# Reading a minibinder's interface with a fimbrial chaperone

The target is a fimbrial chaperone protein from Comamonadaceae, possibly a single domain of it: MNPNLRTFSLAAACFALSGTGSAIAGEFSVNPIRIELGASARSGVIAIKNEDKQKLSFQIDGKEWTQDAAGQDQYADTDALIFFPKIMSVEPGATGLIRVGAKAAAVPTEKTYRLFIEEMPGATKKLESSGAQINVLIRFGAPVFIAPLKPQDSLDIESFGLTKGNVTIAAKNTGNRHQVVQGIELKGTDAGGNDVYALTLADRYLLTGSAKTYTTTIPANQCAKITQLSLEFKTDKLSVARKLSVSHVMCP

The starting design is a 65-residue minibinder: MKKIRIIITNTIKDPDAIVERTIQLHINGIPIEVLYTLKSGKPSSREVEFTLLDENTLKAEVEEI

Predicted complex (target, then binder):
């Protein structure tokens, strides 16, 4: 081995194209994985690099993206998002481009979509009759945001309660653009101010106008010690804090 | 660097069975579905790996193990 590669089998670039003892079949990479459009940019491009040895084919479709009353992602057909192509084949080692644009860019409230990119069966994958008994197809949904002209960020904690050890937090994005939840921090203190409970709940996207309910259970032995439960709801845009006085009837 | 690794193991013995399953996951707010199809044959496994290479680049890899 070359001394610069440290003859100790250290080496990325010296491998055969796969470079390892097992067959690593990189299938593809996607860049970017999210698109923000608006007054400053009416269109974007997603690059898919085929890192496989086989031709890859993709079906591309755009859906309107909302969150229902239970906070679950919902998708609907739309003609508001322009994208091309709708079907794309990418040769081994090549890069395919997907162009995406919005019909409207001057919006008062953020419009939210997903561009779904779904791998289609290829001829090679249809011929997996001999030994490879596991066929895998990947679909992913890249967010496409049409930013509002005047961003306004707001979050409402509609309720924060504790009943028989069960914490319930209801939060609503009352702004005009999405927020990314970075942490929903709970902290319980005793009468002396000592920390006796801590938990951080996770989430990701909270779309404009959406409300979500977050729940968790405080263990009975920790709940019995708590006299104050504190909430800090953190997003990429803002933070909201609440406090709740805790009595014995609120714990199991 | 965020990385999610899925191992799919096929132990189907019924020669006429075709099993389709969907795994739903999220990496950095991107919903991903892995549709896999299993057919009877020699027991086998595949690893599906998603790596967020940077804030804007997702790599998907599938390998036989």
């Amino acid at each position: 081995m070359n001394p610069n590669l440290r003859t100790f089998s250290l080496a990325a670039a010296c491998f055969a194209l796969s470079g390892t003892g097992s067959a690593i079949a990189g299938e593809f990479s996607v860049n970017p994985i999210r698109i923000e459009l608006g007054a400053s940019a009416r269109s974007g491009v997603i690059a898919i690099k085929n890192e496989d040895k086989q031709k890859l084919s993709f079906q591309i479709d755009g859906k309107e993206w909302t969150q229902d009353a239970a906070g679950q992602d919902q998708y609907a057909d739309t003609d508001a998002l322009i994208f091309f192509p709708k079907i794309m084949s990418v040769e081994p080692g090549a890069t395919g481009l997907i162009r995406v644009g919005a019909k409207a860019a001057a919006v008062p409230t953020e419009k939210t979509y997903r561009l779904f990119i779904e791998e289609m069966p290829g001829a090679t994958k249809k011929l997996e009759s001999s030994g490879a008994q596991i066929n895998v197809l990947i679909r992913f949904g890249a967010p496409v945001f049409i930013a509002p002209l005047k961003p306004q960020d707001s979050l409402d904690i509609e309720s924060f309660g504790l009943t028989k050890g069960n914490v319930t937090i209801a939060a609503k994005n009352t702004g005009n653009r999405h927020q990314v939840v970075q942490g929903i921090e709970l902290k319980g203190t005793d009468a002396g101010g000592n920390d006796v409970y801590a938990l951080t709940l996770a989430d990701r996207y909270l779309l404009t106008g959406s409300a979500k309910t977050y729940t968790t259970t405080i263990p009975a032995n920790q709940c019995a010690k708590i006299t104050q439960l504190s909430l800090e709801f953190k997003t990429d845009k803002l933070s909201v804090a609440r406090k709740l006085s805790v009595s014995h009837v609120m714990c199991p | 660097m965020k990385k999610i690794r899925i191992i799919i193991t096929n132990t189907i013995k019924d020669p006429d069975a075709i099993v389709e399953r969907t795994i739903q996951l999220h990496i950095n707010g991107i919903p991903i579905e892995v549709l896999y199809t299993l057919k009877s044959g020699k027991p086998s496994s595949r690893e599906v790996e998603f790596t967020l290479l940077d804030e804007n680049t997702l790599k998907a890899e599938v390998e036989e193990i």

Nothing here is measured at the bench: structures and effects on binding alike are computed.

The binder pairs with two target strands through backbone hydrogen bonds. Its third strand follows the target from Gln133 to Gly141, and its fifth follows Ala25 to Ile33. Between them, binder side chains cover the target's Phe28, Ile134, Val136 and Ile138. Each trial alters the best design so far, called the parent.

## The pairing strands and their surroundings

What does E61P do in trial 1? The binder's Glu61, on strand 5, only grazes target Ile24, Gly26 and Glu27.

Prediction: The variant ranks worse. The pose shifts, Pro61 makes only light contacts, and binder Val62 trades target Val136 for Glu27 and Phe28. Proline restricts the backbone and lacks an amide hydrogen, so it may distort this strand.

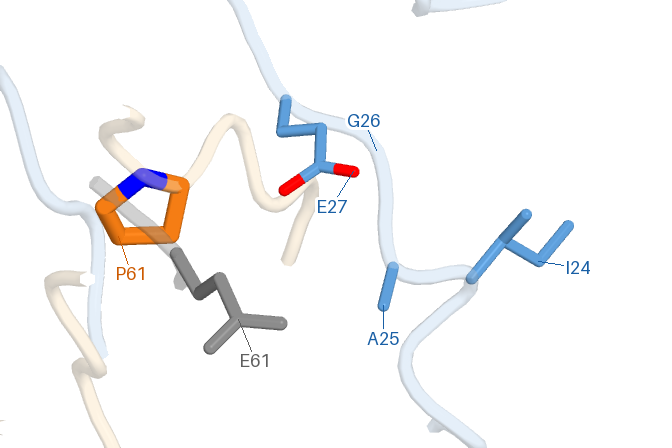
E61P beside target Ile24 to Glu27, with the old side chain gray, the new one orange and target residues blue. Throughout, dashed lines are the polar contacts of just the one model drawn; the text goes by what most predictions agree on, which may be fewer bonds.

How does L35S fare in trial 2? Leu35, on binder strand 3, pairs with the backbone of target Leu137 and rests against that residue.

Prediction: It is computed to be favorable and becomes the parent. Ser35 keeps the backbone bond and gives up the packing. That packing seems dispensable, though the contacts don't explain the gain.

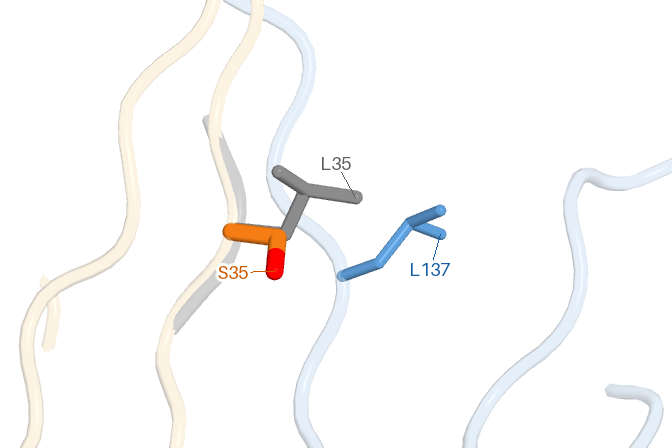
L35S beside target Leu137, with the old binder laid onto the new pose.

What about I8L with E64Q, in trial 3? Binder Ile8, on strand 1, lies against target Ile134, while Glu64, on strand 5, brushes target Gly21, Ser22 and Ile24.

Prediction: The pair scores above the parent and is carried forward. In a shifted pose, Leu8 still meets Ile134, and Gln64 has no lasting contact. Either the reshaped packing or the removed charge could be responsible.

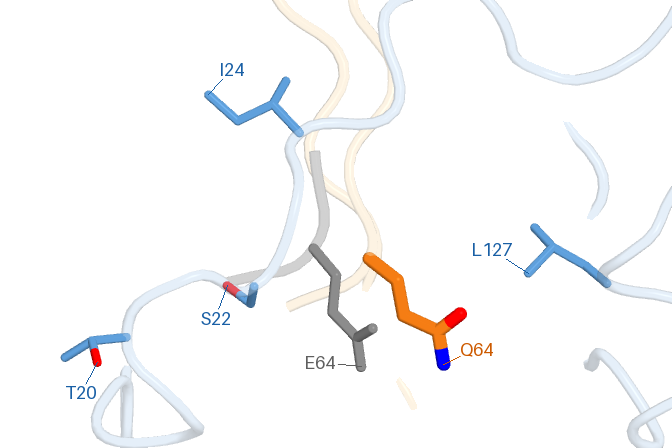
E64Q with target Thr20, Ser22, Ile24 and Leu127.

Does S40G matter in trial 4? Ser40 sits in a binder loop with no regular partner on the target.

Prediction: The ranking is essentially unchanged, and the parent stays. Gly40 finds no partner either, which may be why the swap matters so little.

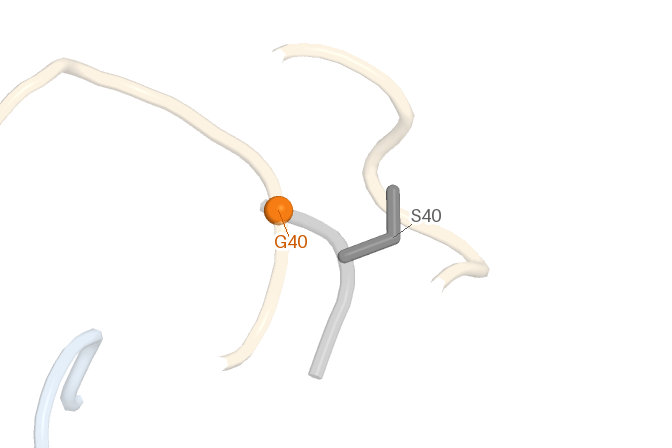
S40G, with no target residue near enough to draw.

## Around the hydrophobic center

What happens with R21W and V62I in trial 5? Binder Arg21, on strand 2, has no stable contact. Val62 bonds to the backbone of target Ala25 and leans on target Glu27 and Val136.

Prediction: A large predicted loss. Trp21 stays unengaged, and Ile62 adds target Ile138 but loses the Ala25 bond. Binder Asn10 also loses its bond to target Gln133. Extra bulk may disturb the strand pairing, though the tryptophan could contribute.

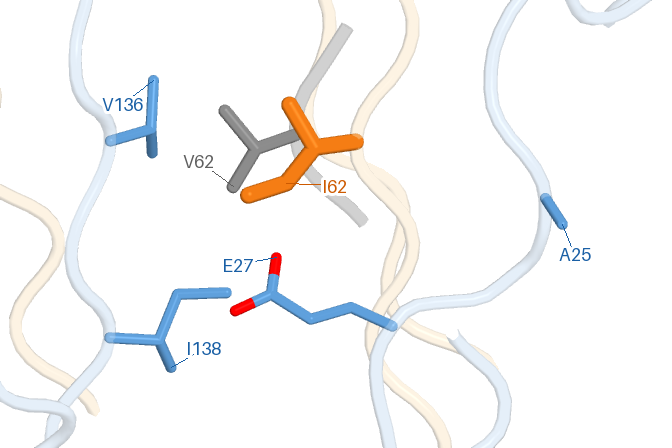
V62I among target Ala25, Glu27, Val136 and Ile138.

How does strand 4 respond to R46Y and V48D in trial 6? Binder Arg46 lies along target Ile134 and bonds to its backbone, while Val48 covers target Val136.

Prediction: The design ranks far worse, and it cannot be placed reliably on the target. Burying aspartate against a hydrophobic residue is a plausible cause, as is losing the arginine.

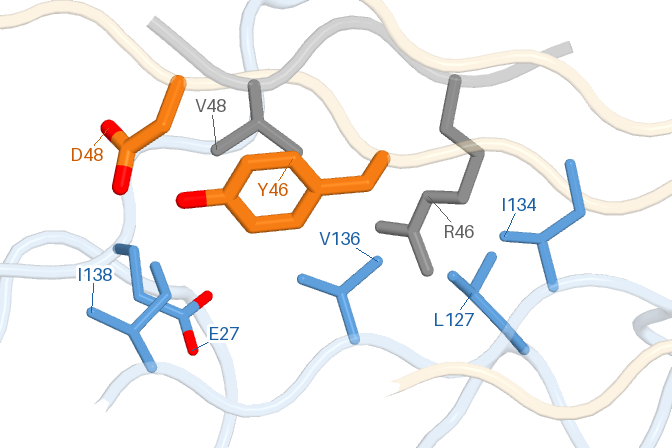
R46Y and V48D laid onto the parent's pose, near target Ile134, Val136 and Ile138.

And V48I with N56M, in trial 7? Binder Val48 meets target Val136. Asn56, in the loop before strand 5, touches target Pro32 and pairs with the backbone of target Ile33.

Prediction: This variant scores far below the parent, with no trustworthy pose to inspect. Isoleucine may crowd the center, or the loop may need a backbone shape that asparagine adopts more readily than methionine.

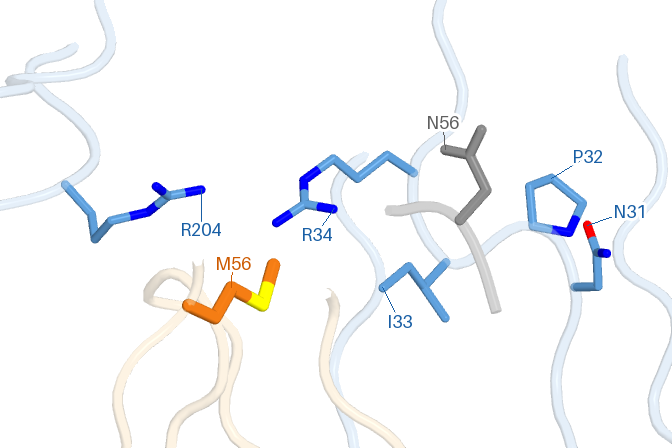
N56M laid onto the parent's pose, near target Asn31 to Arg34 and Arg204.

What do F50W and E63Y bring in trial 8? The binder's Phe50, on strand 4, sits on target Ile138, and its Glu63, on strand 5, sits on target Ile24.

Prediction: The design is predicted to bind much more weakly. Trp50 retains Ile138, and Tyr63 spreads across target Ala23, Ile24 and Ala25. These contacts don't account for the loss, although tryptophan might strain a snug interior.

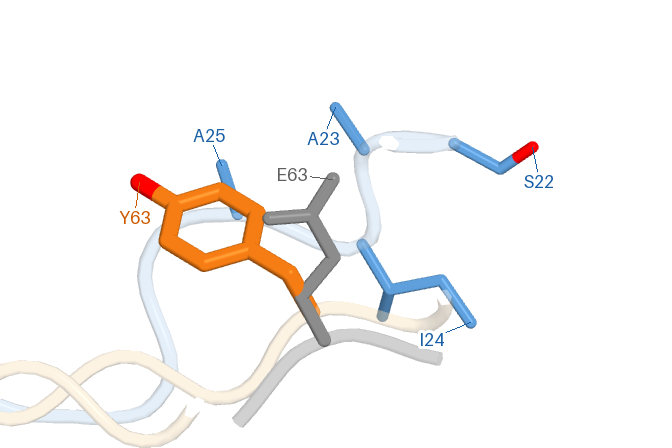
E63Y beside target Ser22 to Ala25.

Where do S45M and A60G land in trial 9? Binder Ser45, on strand 4, skims target Ile134. Ala60 makes backbone bonds to target Glu27 and Phe28 and nestles against the latter.

Prediction: Together they are computed to be strongly unfavorable. Met45 still only skims Ile134, while Gly60 keeps just the Phe28 bond. Glycine removes a methyl group and tends to loosen strands, making it the likelier cause.

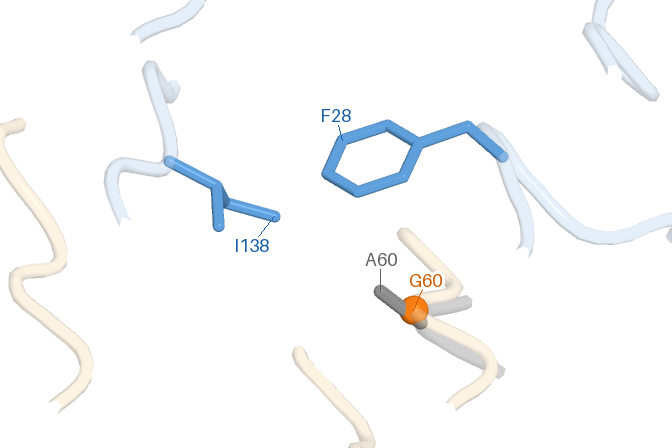
A60G with target Phe28 and Ile138.

## Along strand 3 and out to the rim

What follows from R21T and I32Y in trial 10? Binder Arg21 lacks a steady partner, and Ile32, on strand 3, lightly touches target Ile138, Arg139 and Phe140.

Prediction: The pair ranks far worse. The pose moves, Tyr32 settles against Phe140, and binder Glu33 gains a salt bridge to Arg139. The new contacts don't explain this result; perhaps the ring displaces the binder, or Thr21 affects its fold.

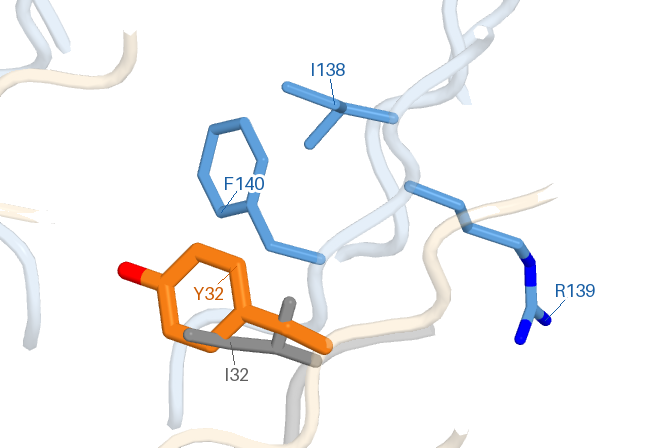
I32Y beside target Ile138, Arg139 and Phe140.

What does E33V do alone, in trial 11? In this parent, binder Glu33 holds target Arg139 through a backbone hydrogen bond.

Prediction: A predicted loss. Val33 preserves the bond, but the pose shifts. A negative charge near Arg139 probably helps even without a persistent salt bridge.

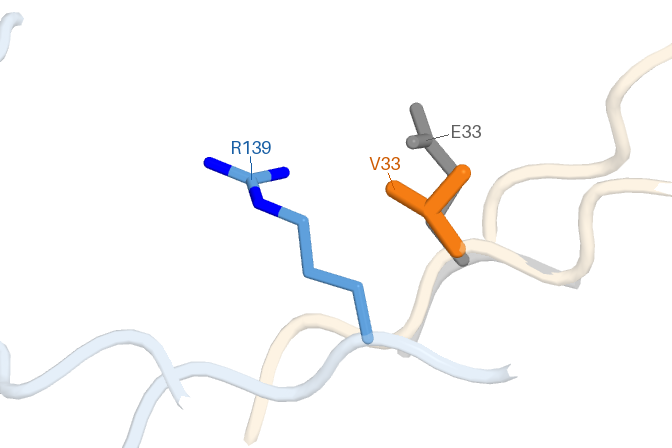
E33V beside target Arg139.

How do V19I and K59Q compare in trial 12? Binder Val19, on strand 2, makes no consistent contact. Lys59, on strand 5, rests on target Ser29 and forms a salt bridge with target Glu51.

Prediction: They score far below the parent, and the binder's placement becomes uncertain. Neutral glutamine cannot replace the salt bridge, a reasonable explanation, though Ile19 is not ruled out.

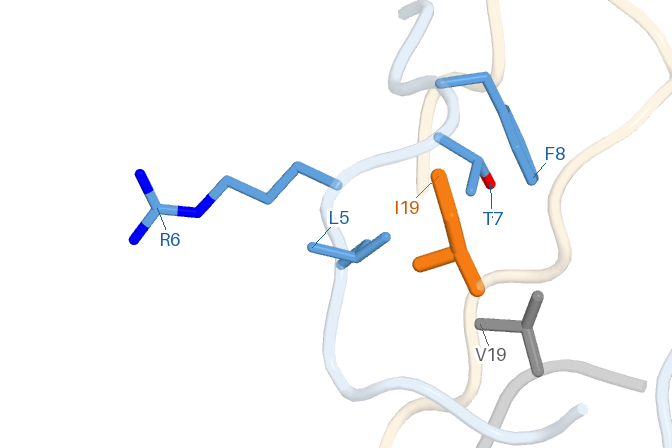
V19I laid onto the parent's pose, near target Leu5 to Phe8.

What of I32W with S44K, in trial 13? Binder Ile32 grazes target Ile138 to Phe140, and Ser44, on strand 4, grazes target Gln133 and Ile134.

Prediction: Binding is predicted to be much weaker. Trp32 presses on Ile138 and Phe140, Lys44 reaches target Ala132, and binder Glu33 forms a salt bridge with target Arg139. Both aromatic replacements at position 32 thus accompany large losses, hinting at limited room, but neither is tested alone.

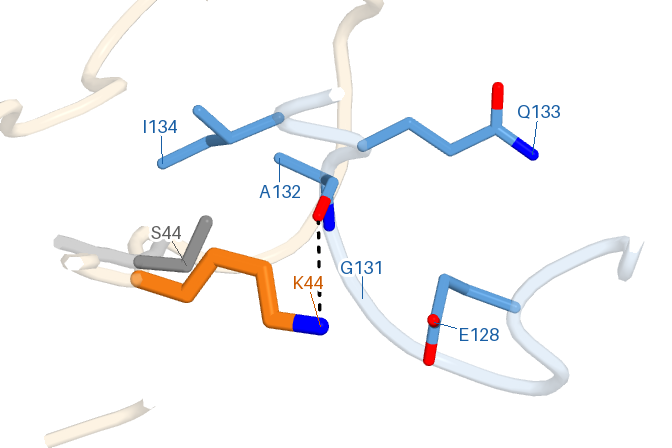
S44K with target Glu128 and Gly131 to Ile134.

Do I12V and R21Y register in trial 14? Neither Ile12, in a binder loop, nor Arg21 keeps in contact with the target.

Prediction: The variant ranks worse. Its pose shifts although both new residues remain unengaged, so the effect may be indirect, through the binder's own shape.

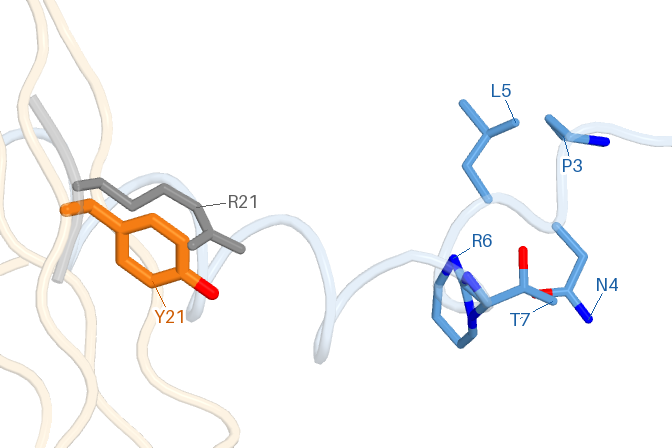
R21Y near target Pro3 to Thr7.

What if R21Y comes with K42R, as in trial 15? Like Arg21, the binder's loop residue Lys42 has no settled contact.

Prediction: The result is about level with the parent, which is retained. Tyr21 remains free, and Arg42 just brushes target Gln133. This points toward I12V as the previous trial's problem, unless Arg42 offsets a cost of the tyrosine.

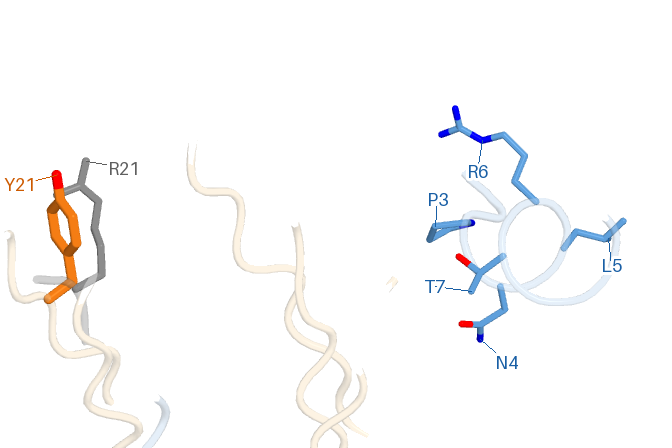
R21Y in this variant, near target Pro3 to Thr7.

How do L8I and I30L fare in trial 16? Binder Leu8 touches target Ile134, while Ile30, on strand 3, sits among target Ile33, Phe140 and Pro143.

Prediction: The design is predicted to bind more tightly and becomes the parent. The restored Ile8 still meets Ile134, Leu30 keeps Ile33 and Phe140 but releases Pro143, and binder Glu33 regains its salt bridge to target Arg139. Both changes alter branching at constant size, suggesting a better fit of shape at one or both positions.

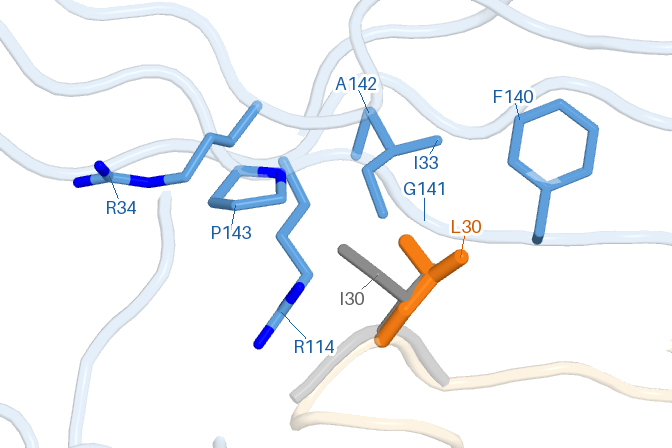
I30L among target residues including Ile33, Phe140 and Pro143.

## The whole interface

The best design comes from trial 16 and differs from the start by I30L, L35S and E64Q. It ranks far better than the start, with a confidently predicted interface.

Its sequence is: MKKIRIIITNTIKDPDAIVERTIQLHINGLPIEVSYTLKSGKPSSREVEFTLLDENTLKAEVEQI

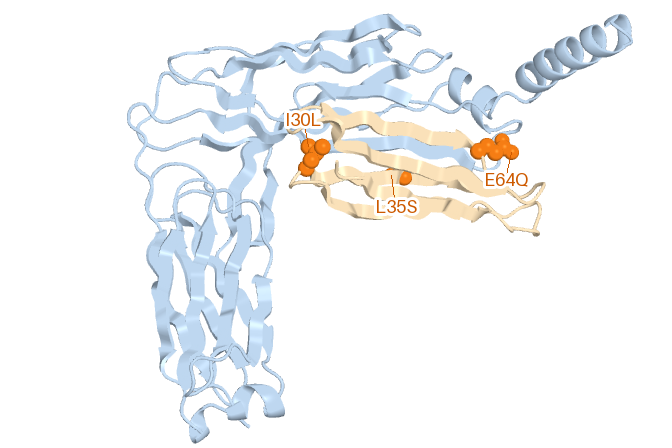
The final complex, with the target pale blue, the binder pale orange and side chains that differ from the start as orange spheres.

The predictions favor a binder that pairs with both target strands, through the backbones of binder positions 31, 33, 35, 37 and 39 on one side and 56, 58, 60 and 62 on the other. A small serine serves well at 35.

Between these strands, they favor closely fitted hydrophobic side chains: binder Ile8 and Leu38 on target Ile134, Val48 and Val62 on target Val136, Phe50 on target Ile138, and Ala60 on target Phe28. Binder Leu30 covers target Ile33 and Phe140. At the rim, the favored design offers complementary charges, with Glu33 facing target Arg139 and Lys59 facing target Glu27 and Glu51.

The predictions disfavor proline at binder position 61 and valine at 33. Less certainly, because these changes come in pairs, they argue against glycine at 60, aspartate at 48, a neutral residue at 59, and extra bulk at 32, 48, 50 or 62, even where it adds contacts.